Researcher: An exposed methionine sits amid the helical site on our target, the serine/threonine-protein kinase RsbW from Actinomycetes. The binder is a nanobody, numbered sequentially rather than by an antibody scheme.

The target sequence is: MAGERYRLTGFAMPEGLDELHDLLERAAAEDDTVDPTDLMLFETAVIEIASNVVKHGEPAGGVRWRFDLGITDTDLEATLHDDGQEFEGEVDRAMPDLDAEGGRGLALASSMLDELAYAREDDGNVWRMVKHRAERPEEG

The starting nanobody is: QLQLVESGGGLVQAGGSMRLSCAASGSVEFYVIGWHRQAPGKQRELVAAINQYRTYYDDSVKGRFTISRDNTKNTVYLQMNSLKVEDTAVYYCARNYLGRSSEYYWGQGTQVTVSS

In silico complex, binder last:
């Protein structure tokens, strides 16, 4: 029921990725009820999406972003808002047959999440990421 | 199909060291790789995990075990030091499955027996 919320704001730059890593590490340290493997999958997906914004955001170094992380009883949730240019690719890539070359980041992120969605809104891009949590370890 | 092959297990005296290897038929670089173990009469448990950014260790092995990987050889290692009789188990390597599933590919396992 009660969830934990974390927020990071800044620019879509390599230094912003370091801050995102730090936030994810802090969240992991503060909530030891999350399955470490679920969190590692989620972290990989989040960083791949954020890295794509850093790498391809226009104008380079001028894209602002906000990252919201939620940990609920059932889910790891994240939303990344950025004010860069509209993304024009395909998001829902369920097939691993896509080569490790072009598009690998999104395909990899999609394979590690239960939900990955993109929307263009009035104030920019919104990326939604959800990983369903494994059964609670406290019964063990 | 991805294949994972564990090796390096065997018999070792308490206090000794051993290194396990998990050779993958595909990439390990961008995935979550875990070592699990199952002792007789117990459930399989996660021992250590690694992704691109960090490692995880169960409290029972912290400071004694080290997980690492070699992306050019598609291989993940578990260095086990200061082994205890309680570390006796079959050790399994696992990698996350592609797609929208939380399933993992599993190896066949390698036996580690620690004698006093």
């Amino acid at each position: 029921m009660a969830g934990e919320r974390y927020r990071l704001t800044g620019f879509a730059m390599p230094e912003g990725l370091d801050e995102l890593h730090d936030l994810l590490e802090r969240a992991a340290a503060e909530d030891d009820t999350v399955d470490p493997t679920d969190l590692m999958l989620f972290e990989t997906a989040v960083i791949e999406i954020a890295s794509n914004v850093v790498k391809h955001g226009e104008p380079a170094g001028g894209v602002r972003w906000r990252f919201d992380l939620g940990i609920t009883d059932t889910d790891l949730e994240a939303t990344l808002h950025d004010d860069g240019q509209e993304f024009e690719g395909e998001v829902d890539r369920a097939m691993p047959d896509l080569d490790a070359e072009g598009g690998r980041g999104l395909a990899l992120a999609s394979s590690m999440l239960d939900e990955l969605a993109y929307a263009r809104e009035d104030d920019g891009n919104v990326w939604r990421m959800v990983k369903h949590r494994a059964e609670r370890p406290e019964e063990g | 199909q991805l294949q994972l092959v564990e090796s390096g297990g065997g018999l070792v005296q308490a206090g000794g060291s051993m290194r396990l290897s998990c050779a993958a038929s595909g990439s390990v670089e961008f995935y979550v790789i875990g070592w699990h173990r199952q002792a007789p009469g117990k459930q399989r448990e996660l021992v250590a995990a690694i992704n691109q950014y960090r490692t995880y260790y169960d409290d029972s092995v912290k400071g004694r075990f080290t997980i690492s990987r070699d992306n050019t050889k598609n291989t993940v290692y578990l260095q086990m030091n200061s082994l205890k009789v309680e570390d006796t188990a079959v050790y399994y390597c696992a990698r996350n499955y592609l797609g929208r599933s939380s399933e993992y590919y599993w190896g066949q396992g390698t036996q580690v027996t620690v004698s006093s």

Modeller: That is the target's Met40, surrounded by the binder's Val32, Ala49, Asn51 and Arg54. All structures and outcomes here are computed rather than measured, so real binding may differ.

Researcher: The first round puts lysine in place of Arg100, a CDR3 residue salt-bridged to the target's Asp92. Does it gain or lose affinity?

Modeller: It gains predicted affinity and becomes the working design. The lysine gives up the bridge and only grazes target Ser111, while binder Tyr53 picks up target Thr44. The benefit may therefore be indirect.

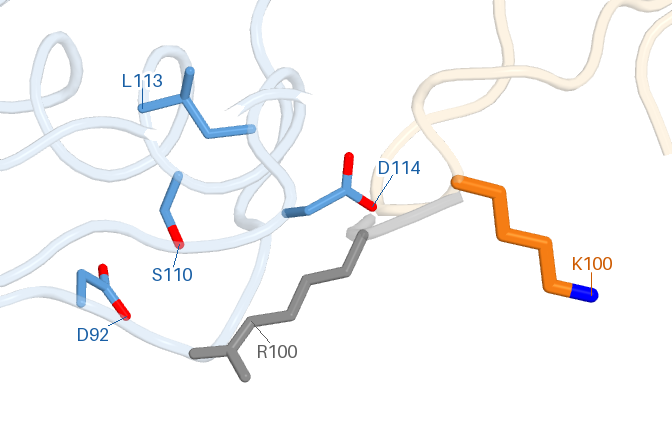
Lysine (orange) in place of Arg100 (gray), with target Asp92, Ser110, Leu113 and Asp114 in blue. Here and below, any dashes link polar atoms that lie close in one sampled model; the discussion ignores those that don't recur across predictions.

Researcher: In CDR2, Ala49 rests against the target's Met40. Should leucine in place of Ala49 go into affinity maturation?

Modeller: It's optional; predicted binding seems unaffected, so alanine stays. Leucine additionally reaches target Pro36 and Thr37, but binder Asn51 loses its hydrogen bonds, so gains and losses may cancel.

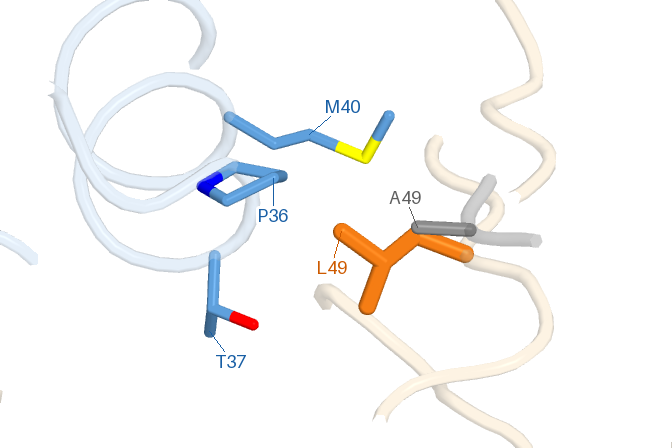
Leucine in place of Ala49, with target Pro36, Thr37 and Met40.

Researcher: Next come tyrosine in place of Phe30, which in CDR1 now leans on target Leu108, and methionine in place of Ile50, which in CDR2 skims target Met40. Is this variant worse at binding?

Modeller: No, it's predicted to be better, and both mutations are kept. Tyr30 lies against target Arg104, Met50 still only skims Met40, and binder Tyr53 leaves target Thr44. This round alone cannot divide the credit.

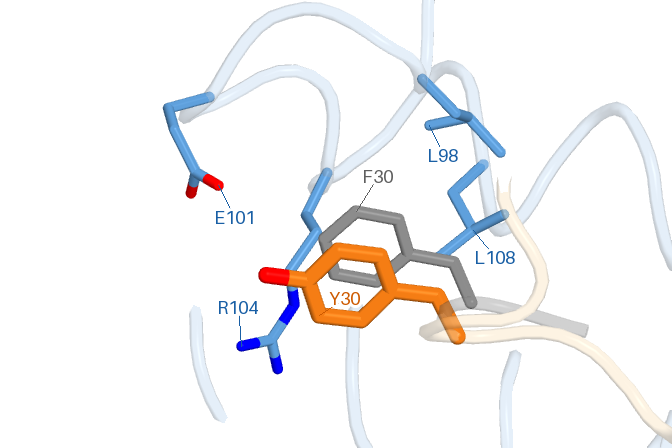
Tyrosine in place of Phe30, with target Arg104 and Leu108.

Researcher: CDR2's Tyr53 lies across target His21, Glu43 and Ile47, and CDR3's Ser102 hydrogen-bonds to target Asp38 and Lys131. Do leucine in place of Tyr53 and glutamine in place of Ser102 improve complementarity?

Modeller: No, modelled binding worsens, and neither is kept. Leucine meets the same partners, while glutamine trades the hydrogen bonds for contact with target Ala134. Losing either the broad ring or those bonds could be responsible.

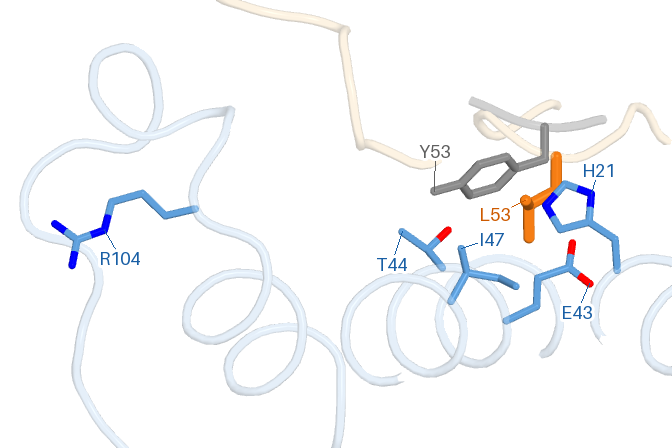
Leucine in place of Tyr53, with target His21, Glu43 and Ile47.

Researcher: What's the verdict on phenylalanine in place of Tyr30 with proline in place of Leu98? The tyrosine contacts target Arg104, and the leucine, in CDR3, contacts target Ser111.

Modeller: Indifferent: no real change is predicted, so the working design stands. Phe30 meets target Arg104 and Leu108, and Pro98 meets the target's own Leu98. Either ring seems acceptable at position 30, though the mutations could offset each other.

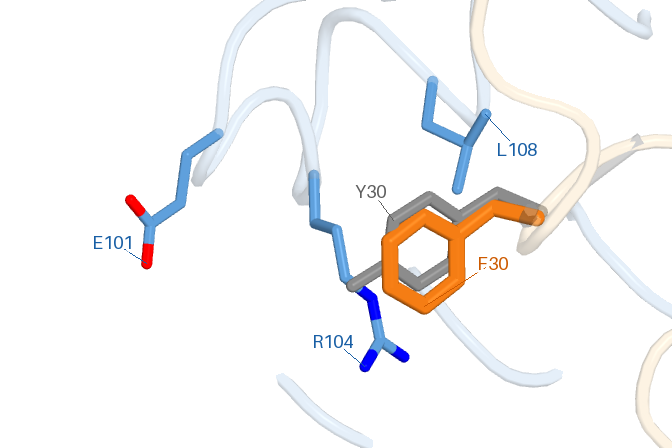
Phenylalanine in place of Tyr30, with target Glu101, Arg104 and Leu108.

Researcher: CDR2's Arg54 rests on target Met40 and salt-bridges Glu43, while CDR3's Tyr104 hydrogen-bonds to target Thr37. With asparagine in place of Arg54 and aspartate in place of Tyr104, does affinity rise or fall?

Modeller: Predicted affinity falls sharply, and both are dropped. Asn54 offers Glu43 only a hydrogen bond, Asp104 finds no lasting partner, and the nanobody shifts on the target. The lost charge pair is a plausible cause, but so is the lost tyrosine.

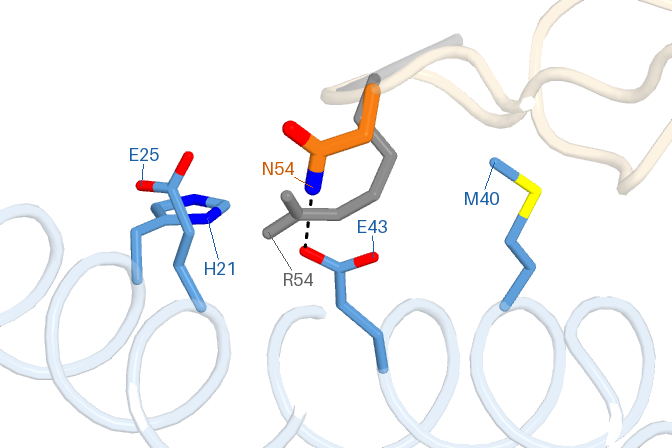
Asparagine in place of Arg54, with target His21, Glu25, Met40 and Glu43.

Researcher: In CDR3, Leu98 touches target Ser111, and Ser101 hydrogen-bonds to target Asp114 and Lys131. Should proline in place of Leu98 and proline in place of Ser101 go forward?

Modeller: Yes; together they seem to boost predicted binding, and both join the working design. Pro98 just brushes Ser111, while Pro101 nestles against target Met112 and Lys131. Nonpolar contact and a stiffer loop may outweigh the lost hydrogen bonds.

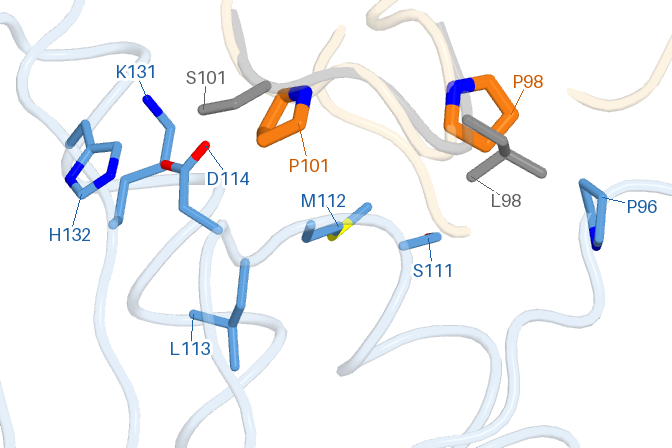
Prolines in place of Leu98 and Ser101, with target Ser111, Met112, Asp114 and Lys131.

Researcher: Take glutamine in place of Pro101, the residue against target Met112 and Lys131. Is that worse than the working design?

Modeller: Yes, it's predicted to bind less well, so proline stays. Glutamine leaves both partners and scarcely reaches target Asp114. Although binder Asn96 picks up Met112, the compact proline ring appears to suit this spot better.

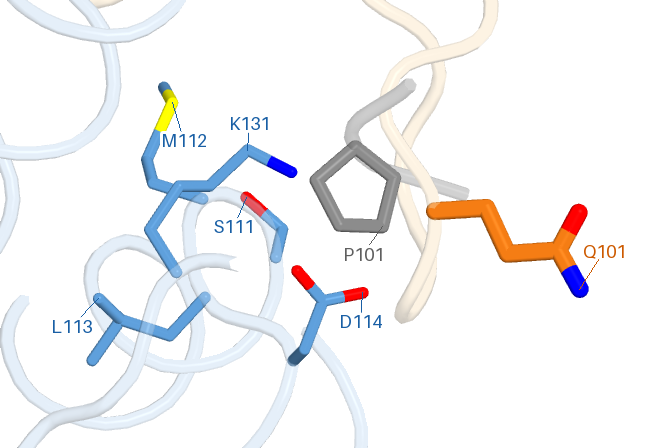
Glutamine in place of Pro101, with target Met112, Asp114 and Lys131.

Researcher: CDR1's Val32 sits among target Thr37, Met40 and Leu41, while binder Met50 grazes Met40. Do alanine in place of Val32 and isoleucine in place of Met50 improve the fit?

Modeller: No, computed binding is far worse, and neither is retained. Alanine loses Thr37 and hardly reaches Met40 or Leu41, while Ile50 remains marginal. An underfilled hydrophobic patch is a likely cost, though both mutations may contribute.

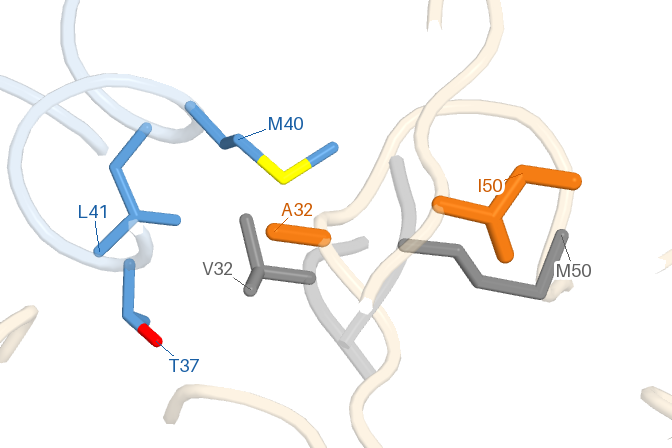
Alanine in place of Val32 and isoleucine in place of Met50, with target Thr37, Met40 and Leu41.

Researcher: What's the verdict on phenylalanine in place of Met50, given the methionine's glancing contact with target Met40?

Modeller: Indifferent: expected binding is about the same, and methionine stays. The ring makes equally little contact, and binder Arg54 loses a hydrogen bond to the backbone of target His21 at no evident cost.

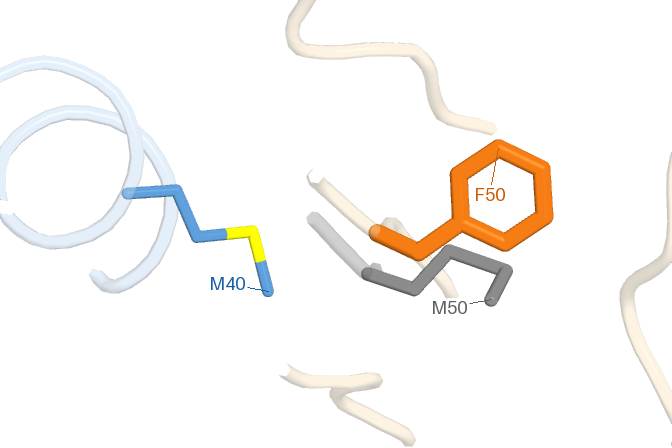
Phenylalanine in place of Met50, with target Met40.

Researcher: Now consider leucine in place of Val32 and glutamine in place of Arg54. The valine contacts target Thr37, Met40 and Leu41; the arginine engages target His21, Met40 and Glu43. Is affinity gained or lost?

Modeller: A large loss is predicted, so both are discarded. Leucine keeps valine's partners, but glutamine reduces the Glu43 salt bridge to a hydrogen bond. Binder Asn51 and Tyr53 also leave Glu43, while binder Gln52 and Tyr53 bond to target Glu48. This again suggests that position 54 needs its charge, although no round changes it alone.

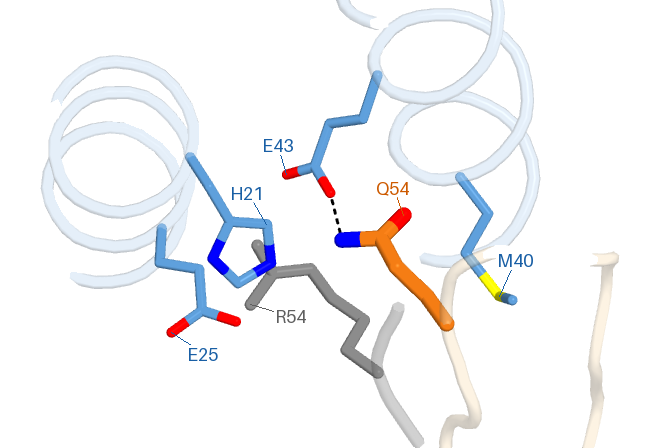
Glutamine in place of Arg54, with target His21, Glu25, Met40 and Glu43.

Researcher: Tyr53 covers target His21, Glu43 and Ile47, while CDR3's Tyr97 brushes target Ser111. Should alanine in place of Tyr53 and phenylalanine in place of Tyr97 enter maturation?

Modeller: No; they seem to undermine predicted binding severely. Ala53 retains only a faint touch on His21, and binder Arg54 loses its bond to that residue's backbone. Phe97 brushes Ser111 as before, so the missing ring at 53 is the likelier cause, though unproven.

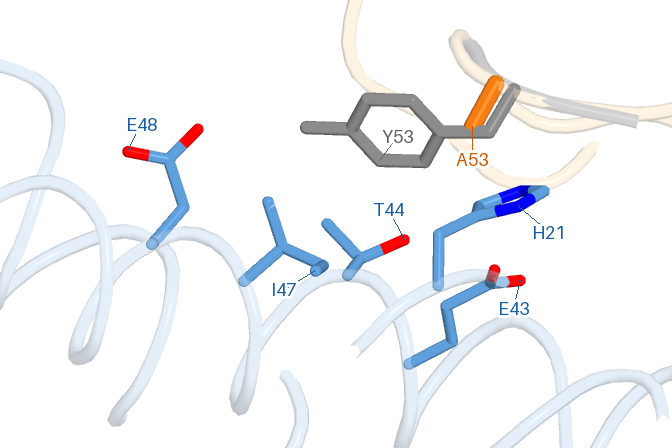
Alanine in place of Tyr53, with target His21, Glu43 and Ile47.

Researcher: CDR2's Asn51 lies against target Met40 and hydrogen-bonds to its backbone and to target Glu43. Is proline in place of Asn51 worse for binding?

Modeller: Yes, far worse in the prediction, so asparagine stays. The variant cannot be placed reliably on the target, leaving its contacts unknown. Proline cannot donate hydrogen bonds and may also distort the loop.

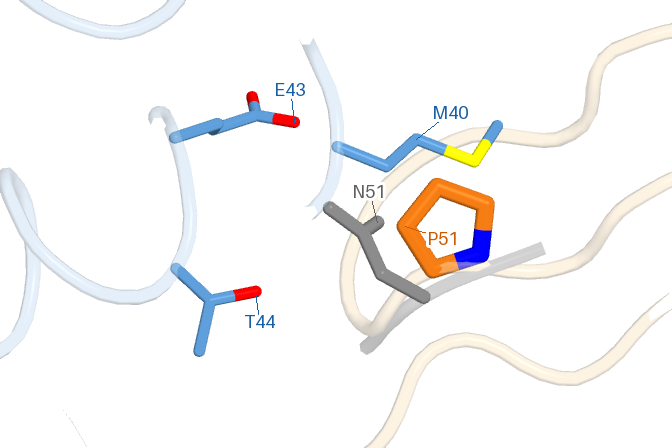
Proline in place of Asn51, laid onto the earlier design's pose, with target Met40, Glu43 and Thr44.

Researcher: Does isoleucine in place of Met50, on its own, improve complementarity? The methionine only skims target Met40.

Modeller: No, modelled binding worsens, and methionine is kept. Isoleucine skims Met40 too, and binder Pro98 gains target Met95, so the contacts don't explain the loss. The result does suggest that Met50 contributed when it arrived with Tyr30.

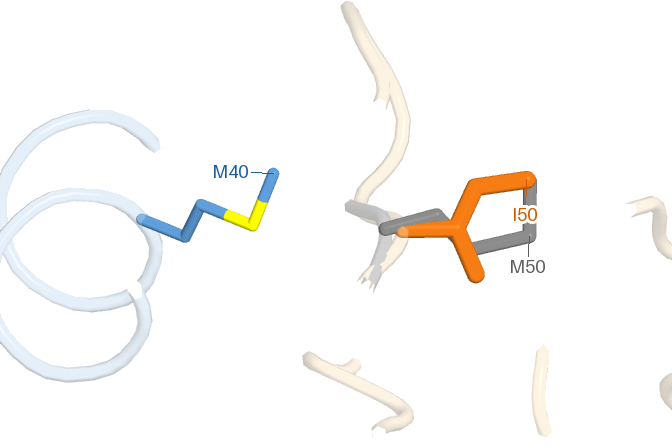
Isoleucine in place of Met50, with target Met40.

Researcher: CDR3's Asn96 leans on target Leu41. What's the verdict on glycine in place of Asn96?

Modeller: Unfavorable: much weaker predicted binding, so asparagine remains. Glycine makes no persistent contact with the target. Removing the side chain probably uncovers part of Leu41 and may loosen CDR3.

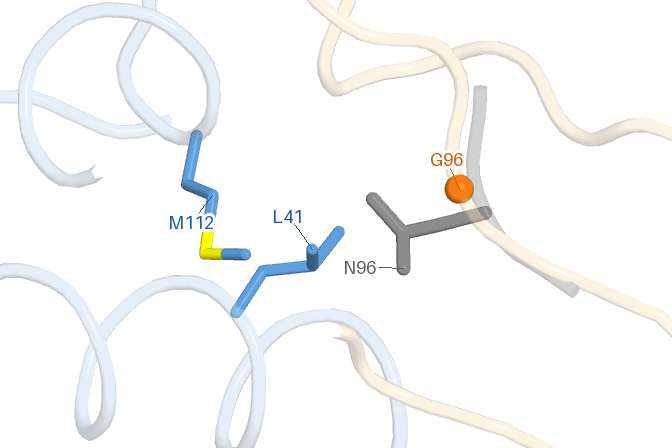
Glycine in place of Asn96, with target Leu41 and Met112.

Researcher: Which design comes out best overall?

Modeller: The working design carrying Tyr30, Met50, Pro98, Lys100 and Pro101. It is predicted to bind far better than the start, with a confidently modelled interface.

Its sequence is: QLQLVESGGGLVQAGGSMRLSCAASGSVEYYVIGWHRQAPGKQRELVAAMNQYRTYYDDSVKGRFTISRDNTKNTVYLQMNSLKVEDTAVYYCARNYPGKPSEYYWGQGTQVTVSS

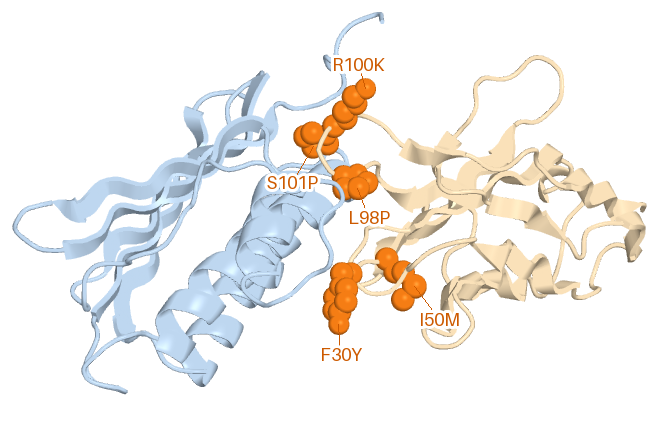
The final complex, with the target pale blue, the binder pale orange and side chains that differ from the start as orange spheres.

Researcher: So what does this target want from a binder?

Modeller: The predictions favor close cover of the target's Met40 and Leu41, from a hydrophobic valine at binder position 32 and asparagine at 96. Around the target's Glu43, they favor a hydrogen-bond donor at 51, a broad aromatic ring at 53 and a long, positive side chain at 54. The evidence for 32, 53 and 54 comes only from paired mutations.

Elsewhere they favor proline at 101 against target Met112, lysine over arginine at 100, and methionine or phenylalanine over isoleucine at 50, while either tyrosine or phenylalanine seems to serve at 30. They argue against shrinking 32, 53 or 96, neutralizing 54, or putting proline at 51.